Shaping a Minibinder to a Pyrobaculum YbaK Domain

A surface that mixes exposed hydrocarbon with charged side chains poses two problems at once: a binder must cover the nonpolar parts, and it must find partners for any polar groups that it cuts off from water. Our target, the YbaK/aminoacyl-tRNA synthetase-associated domain-containing protein from Pyrobaculum, presents such a surface, with valine, proline, leucine and methionine among lysines and loop backbone. All structures and binding effects here are predicted by computation, not measured.

The target sequence is: MSRISLEDFGEVIRLAEPVRTVKEAARAVGVEEGKIVKTLVVKCGGEFKAYIIRGTKKLDLKKLGCSMATPQEVLNMTGYPVGGVPPVLNIPVYIDIDLLKDEYVYGGGGDDYSLLKFQPRVLVERGVAKPVEL

The starting design, an 80-residue minibinder, is: MARRLTREEREDRLAEVYAYFLKRNGRFSPEEIERKVRRLRRIIREKGGKEKVKKLMIEETEGSAYWIVEEYIDNFYAQE

Structure prediction before any mutation:
């Protein structure tokens, strides 16, 4: 049971053109940039985990005691290419509590041509992400 | 707590990111990628090189098309 079906957590939106930026993603789905989220894979004390934050926000890695996972580490640990990492993974996932204000947000859907429209509170309710104040 | 990465190790990681996105771009031969990575390393070693690194990596990986690239650059310089 190492595979997670993204459709169980939201709507996978397939795009005709790749989206590689917060701005492109926001335009593709017709929302403001603050509705786009990113899933950052980090390494903390030898352990890999992920943080979901607004695409317009920066994660303070020094405060967390972490470093960014390399693109190869991201692929090896999650099975997804960097830039396409969805908010549901087989490693520990933490979600910025600020995102719980939103009914829907859009995150990585597994590749450059896919987004996942999801409800942040569903991830918390189902125990697949832990809320954290960032 | 976890061992701190050496500066050389951090530089290697940023170079790996650059090479990854140059390959993903698909426009560059392996030899071109190698030359571009050597250029990046020289700029990283310059005092005050952060803005040059940002310009180089973002432009060569299609500018704003690779938002995650900026995260890697910011992380590297935040640990200086």
């Amino acid at each position: 049971m190492s595979r997670i079906s993204l459709e169980d957590f939201g709507e996978v939106i397939r795009l005709a053109e790749p989206v590689r930026t917060v701005k492109e993603a926001a335009r593709a789905v017709g929302v403001e940039e603050g509705k786009i989220v990113k899933t950052l894979v980090v390494k903390c004390g030898g352990e890999f985990k992920a943080y979901i934050i607004r695409g317009t926000k920066k994660l303070d890695l020094k405060k967390l005691g972490c470093s960014m996972a390399t693109p190869q580490e991201v692929l090896n640990m999650t099975g997804y290419p960097v830039g396409g990492v969805p908010p549901v993974l087989n490693i520990p996932v933490y979600i910025d509590i600020d995102l719980l204000k939103d009914e829907y947000v859009y995150g990585g859907g597994g590749d450059d041509y896919s987004l996942l429209k999801f409800q942040p509170r569903v991830l918390v309710e189902r125990g697949v992400a832990k809320p954290v104040e960032l | 707590m976890a061992r701190r990465l050496t500066r050389e190790e951090r530089e290697d990681r940023l170079a790996e990111v650059y090479a990854y996105f140059l390959k993903r771009n698909g426009r560059f031969s392996p030899e071109e990628i190698e030359r571009k990575v050597r250029r990046l390393r020289r700029i990283i070693r310059e005092k005050g090189g952060k803005e040059k690194v940002k310009k180089l990596m973002i432009e060569e990986t299609e500018g704003s098309a690779y938002w995650i690239v900026e995260e890697y650059i910011d992380n590297f310089y935040a640990q200086e």

This binder uses mainly its first and fourth helices. Its Val17, Tyr20, Phe21, Ile68 and Tyr72 cover the target's Pro71 and Val82, while its Glu71 and Asp74 pair with target lysines. Each mutant makes one substitution in the best design so far and is compared with that design.

Changing glutamine 79 to tyrosine, near the end of the fourth helix, gives a mutant that ranks better. The glutamine has no lasting contact with the target, whereas the tyrosine rests against the target's Lys62. Lysine carries its charge on a long hydrocarbon stem, which probably offers the ring a useful surface. Tyr79 is carried forward.

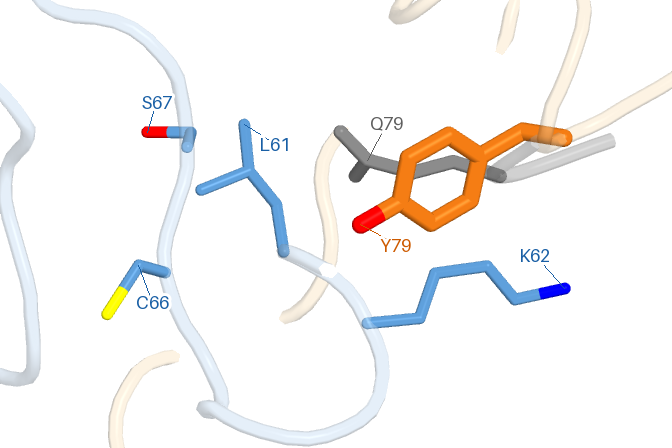
Glutamine 79 to tyrosine near target Leu61, Lys62, Cys66 and Ser67, with the old side chain gray, the new one orange and target residues blue. Each close-up shows one of several predicted models, with close polar atoms joined by dashes; the text counts only contacts that most of the models share.

With tyrosine 20 to leucine, in the first helix, the design ranks far worse. Tyrosine lies against the target's Pro71, a common pairing of an aromatic face with a proline ring. The mutant yields no reliable bound arrangement, so we cannot say what the leucine touches. Tyr20 stays.

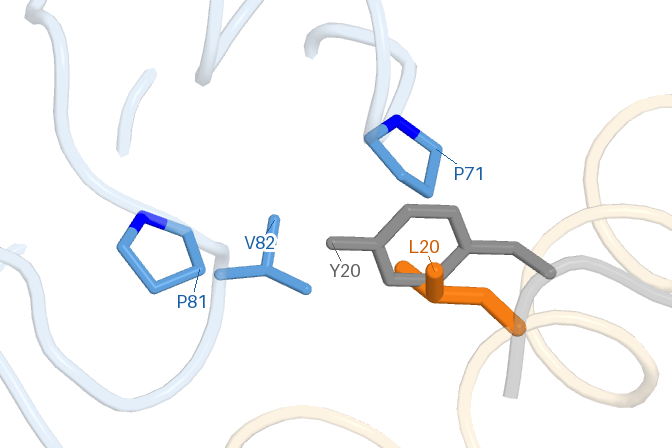
Tyrosine 20 to leucine beside target Pro71, Pro81 and Val82.

Isoleucine 68 to leucine, in the fourth helix, is disfavored by the calculation. Isoleucine contacts the target's Val82 and Gly83, and leucine keeps only Val82. The binder's Glu71 gains contact with target Met68, but its Trp67 loses a backbone hydrogen bond to target Arg20. These side chains are isomers, which suggests that shape matters here. We keep isoleucine.

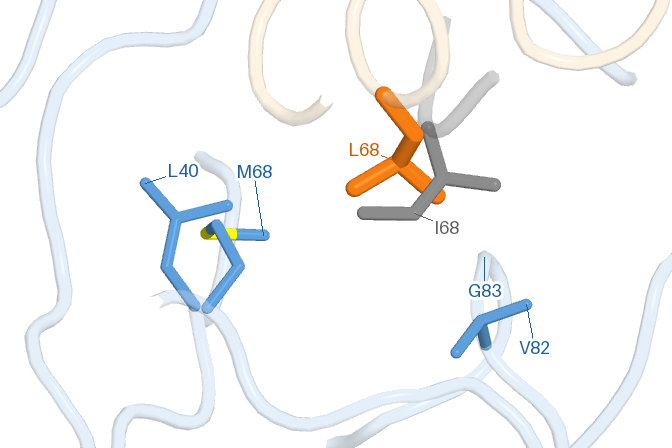
Isoleucine 68 to leucine among target Leu40, Met68, Val82 and Gly83.

At the same position, isoleucine 68 to phenylalanine ranks lower. The ring retains target Val82 and reaches Met68 and Pro71, but gives up Gly83. The binder's Glu71 again meets Met68, while its Tyr72 leaves Pro71. Both replacements lose Gly83, so isoleucine's branch close to the backbone may fit this spot particularly well, and it remains.

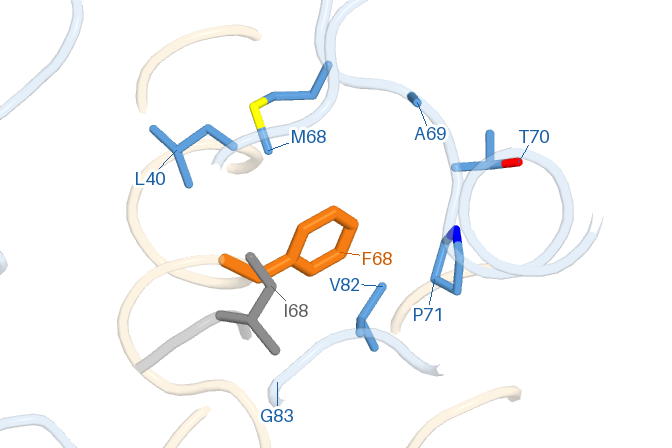
Isoleucine 68 to phenylalanine near target Leu40, Met68, Pro71, Val82 and Gly83.

The mutant with tyrosine 20 to glutamate ranks far lower. Glutamate still touches the target's Pro71, although the binder's Tyr72 no longer does. A carboxylate is costly to strip of water and, like leucine, lacks a broad aromatic face to lay over proline, which may explain the drop. Tyrosine is retained.

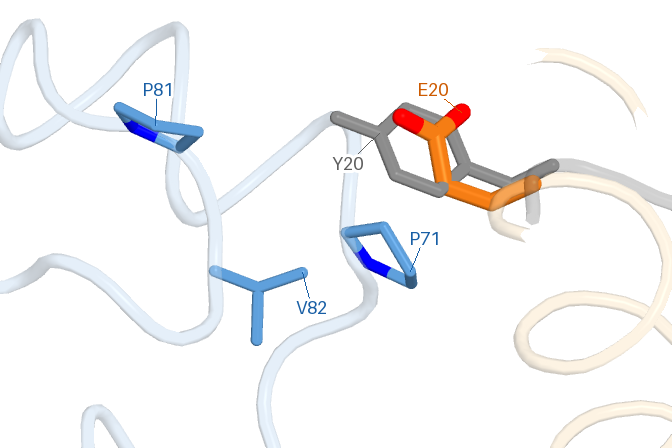
Tyrosine 20 to glutamate beside target Pro71, Pro81 and Val82.

Arginine 13 to aspartate, in the first helix, is favored by the calculation. Arginine donates a hydrogen bond to the backbone of target Met68. Aspartate instead forms a salt bridge with target Lys43 and rests on Thr70. Further hydrogen bonds appear, from binder Glu16 to target Thr70 and from binder Tyr79 to the backbone of target Cys66. Reversing the charge plausibly turns repulsion from Lys43 into attraction. Asp13 joins the design.

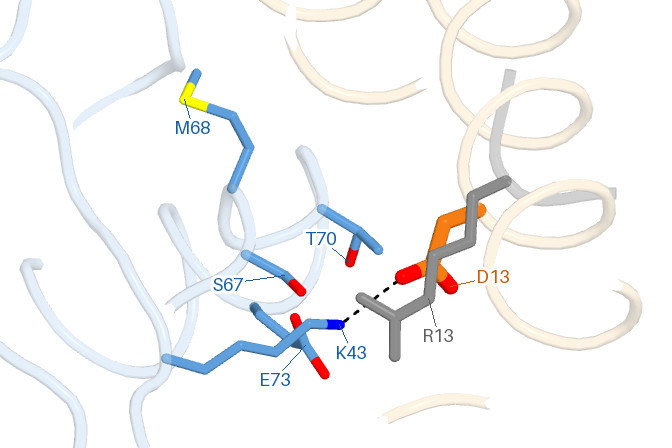
Arginine 13 to aspartate near target Lys43, Ser67, Met68, Thr70 and Glu73.

When we change asparagine 75 to glycine, in the fourth helix, the design ranks higher. Asparagine lies against the target's Leu61 and Met68, while glycine only grazes Leu61. However, the binder's Tyr79 now hydrogen-bonds to the backbone of Leu61 and packs against target Cys66. Glycine usually destabilizes a helix, but here removing a side chain may let the tyrosine settle closer. Gly75 is adopted.

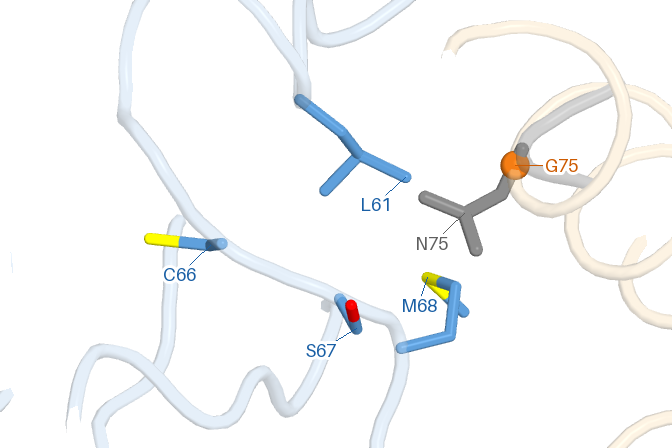
Asparagine 75 to glycine facing target Leu61, Cys66, Ser67 and Met68.

Glutamate 70 to aspartate, also in the fourth helix, leaves the ranking about the same. A marginal contact with target Lys58 becomes a salt bridge, and binder Leu5 meets target Lys43. Lys58 already pairs with the binder's Glu71 and Asp74, so another acid may add little. Glu70 stays.

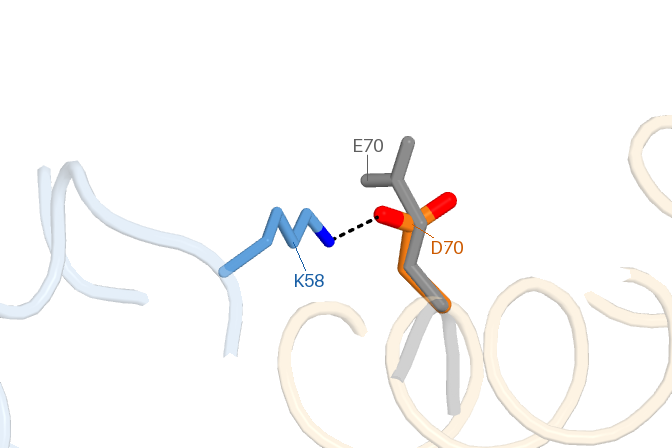
Glutamate 70 to aspartate beside target Lys58.

Alanine 78 to lysine, late in the fourth helix, is strongly disfavored. Either side chain only brushes the target's Lys62. Elsewhere, binder Trp67 loses target Leu40, and binder Tyr79 loses its hydrogen bond to target Leu61. A longer side chain may disturb the seating of the helix, though the local contacts do not show how. We keep alanine.

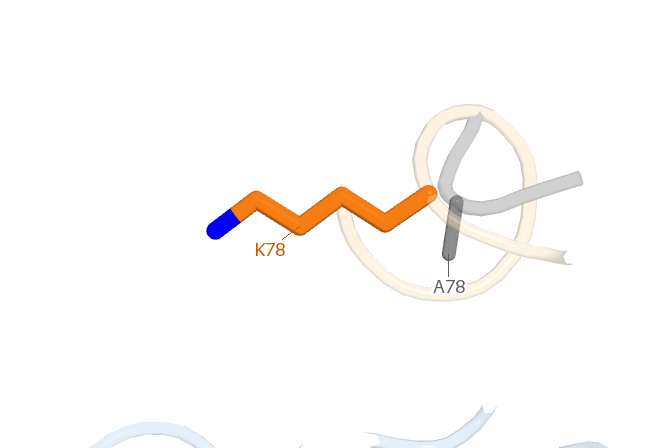
Alanine 78 to lysine, with no target residue near enough to be drawn.

For serine 64 to threonine, in the loop before the fourth helix, the ranking is essentially unchanged. Both residues skim the target's Arg20, so the added methyl group apparently finds little to cover. Binder Glu71 gains packing against target Lys38 without evident benefit, and serine remains.

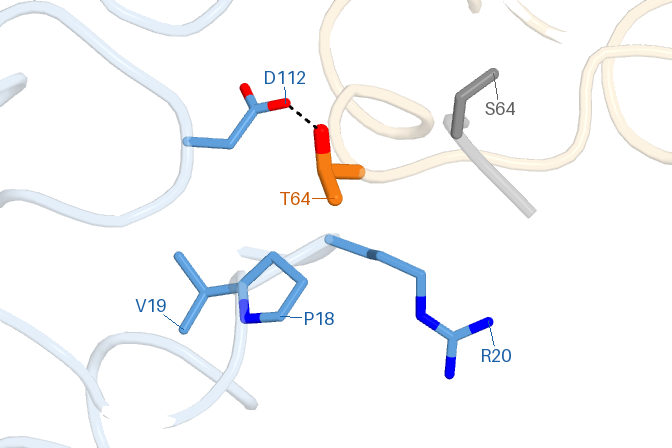
Serine 64 to threonine near target Pro18, Val19, Arg20 and Asp112.

Valine 53 to alanine, in the third helix, ranks about level with the best design so far. Neither residue has a steady contact with the target, which probably explains the indifference, although binder Leu5 picks up target Ser67. Val53 is kept.

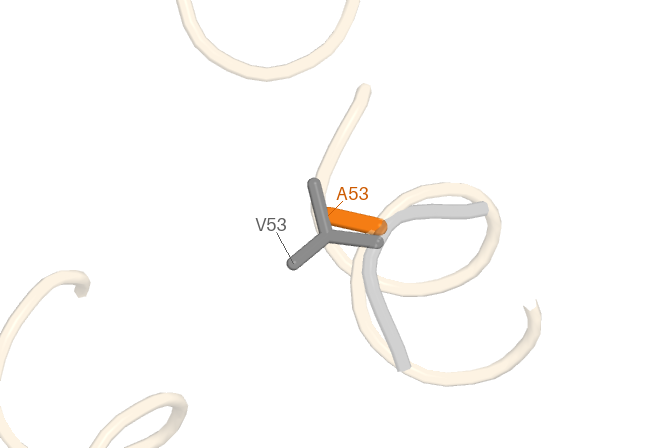
Valine 53 to alanine, with no target residue close enough to show.

Changing glutamate 16 to glutamine, in the first helix, makes little difference to the ranking. Glutamate packs against the target's Thr70 and hydrogen-bonds to it, while the neutral amide scarcely reaches it. Binder Tyr72 also loses target Val82. The hydrogen bond seems dispensable, perhaps because water can replace it. Glu16 stays.

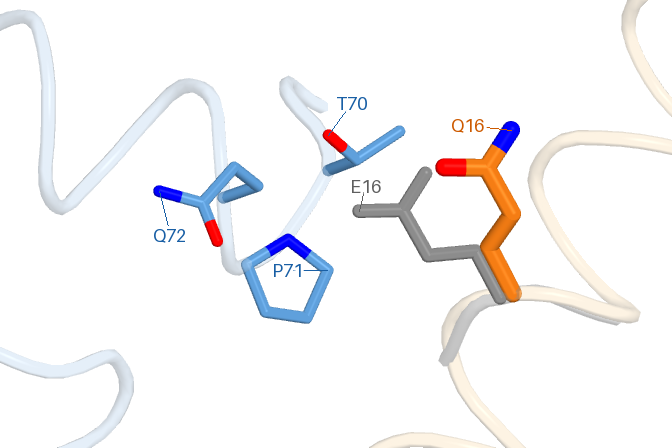
Glutamate 16 to glutamine beside target Thr70, Pro71 and Gln72.

Aspartate 13 to histidine ranks far worse. Histidine keeps the contact with target Thr70 but loses the salt bridge to Lys43. Binder Glu16 also lets go of Thr70, and binder Tyr79 no longer packs against target Cys66. Together with the arginine comparison, this suggests that position 13 needs a negative charge. Aspartate is retained.

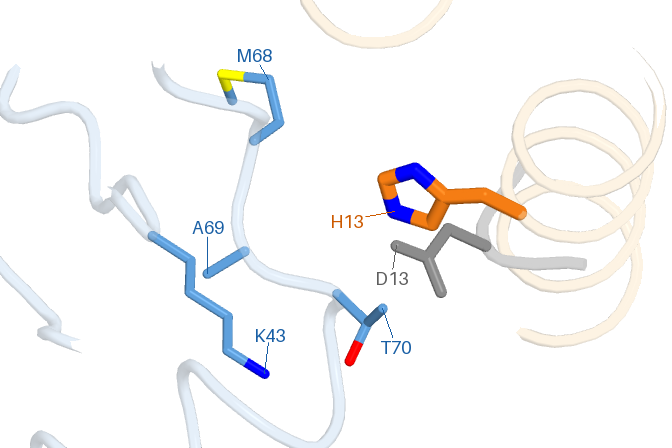
Aspartate 13 to histidine near target Lys43, Met68, Ala69 and Thr70.

Glycine 63 to alanine, in the loop before the fourth helix, is neither clearly favored nor disfavored. Glycine makes only glancing contact with target Arg20, and alanine makes no steady contact. There seems little to gain or lose here, and glycine remains.

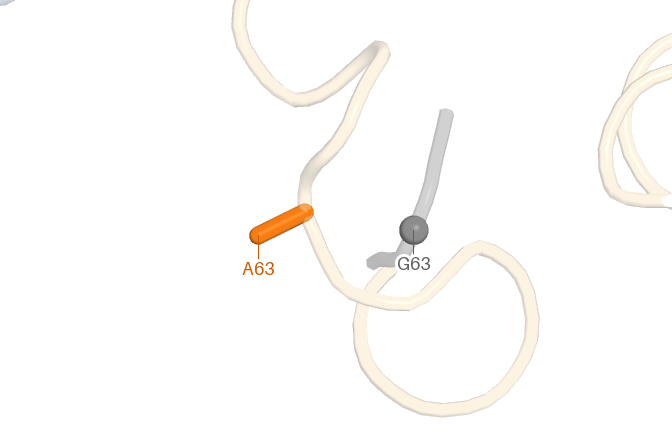
Glycine 63 to alanine, with the old binder laid onto the new pose and no target residue near enough to draw.

Tyrosine 20 to leucine, now in a design that contains Asp13 and Gly75, ranks worse. Here tyrosine spans the target's Pro71 and Val82, whereas leucine reaches only Pro71. Binder Arg24 also loses its salt bridge to target Asp112. The penalty is milder than before, perhaps because the newer contacts help hold the binder in place, but the ring still appears to cover this patch better. Tyr20 stays.

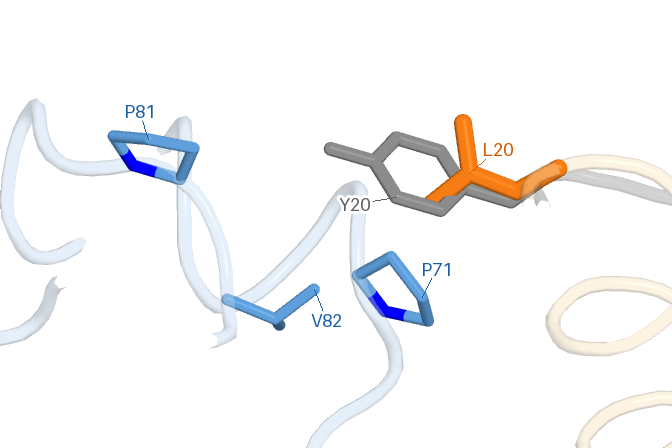
Tyrosine 20 to leucine in the later design, beside target Pro71, Pro81 and Val82.

With alanine 78 to isoleucine, the design ranks much lower. Where alanine brushes target Lys62, isoleucine packs against both Leu61 and Lys62. Farther away, binder Trp67 gains target Val22 but loses Leu40 and Gly83, and binder Tyr20 loses target Val82. Lysine here also separates Trp67 from Leu40, so extra bulk probably shifts the helix at the expense of more valuable contacts. Alanine is kept.

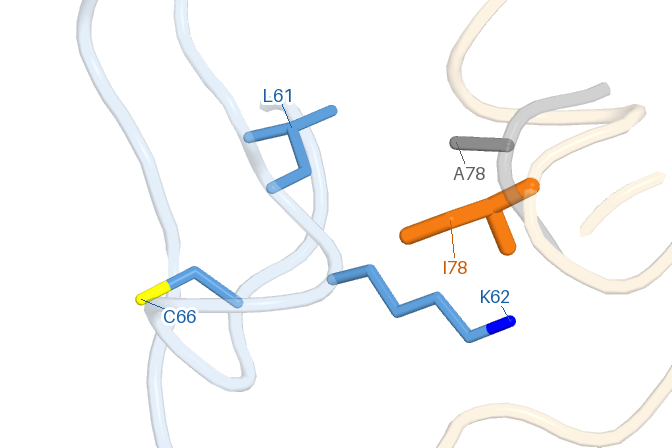
Alanine 78 to isoleucine near target Leu61, Lys62 and Cys66.

The best design overall combines glutamine 79 to tyrosine, arginine 13 to aspartate and asparagine 75 to glycine. It ranks far better than the starting design, and its interface is predicted with confidence.

Its sequence is: MARRLTREEREDDLAEVYAYFLKRNGRFSPEEIERKVRRLRRIIREKGGKEKVKKLMIEETEGSAYWIVEEYIDGFYAYE

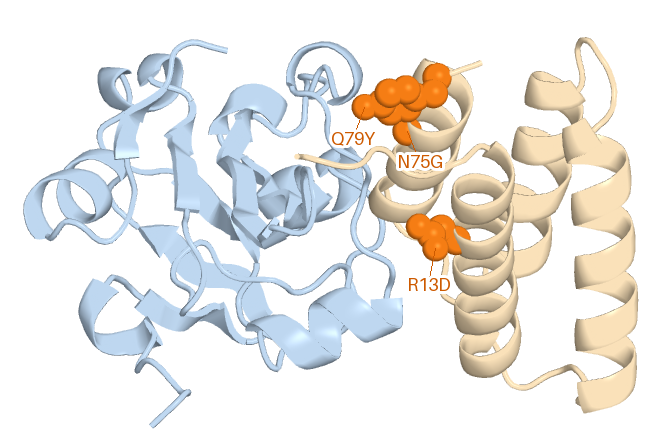
The final complex, with the target pale blue, the binder pale orange and side chains that differ from the start as orange spheres.

For this target, the predictions favor a nonpolar center with well-placed charges around it. The binder's Tyr20 supplies an aromatic ring over target Pro71 and Val82, and its Ile68 fits against Val82. Binder Val17, Phe21, Trp67 and Tyr72 extend the packing, while Glu71 and Asp74 meet target Lys38 and Lys58, and Arg24 meets target Asp112. These supporting positions are never varied, so their roles rest on modelled contacts alone.

At the edges, the predictions favor aspartate at binder position 13, facing target Lys43, and tyrosine at 79, against target Lys62 and Cys66, with small residues nearby: glycine at 75 and alanine at 78. Conservative substitutions at 16, 53, 63, 64 and 70 matter little. The choices to avoid, by these calculations, are leucine or glutamate at 20, leucine or phenylalanine at 68, arginine or histidine at 13, and bulky side chains at 78, even one that adds contacts of its own.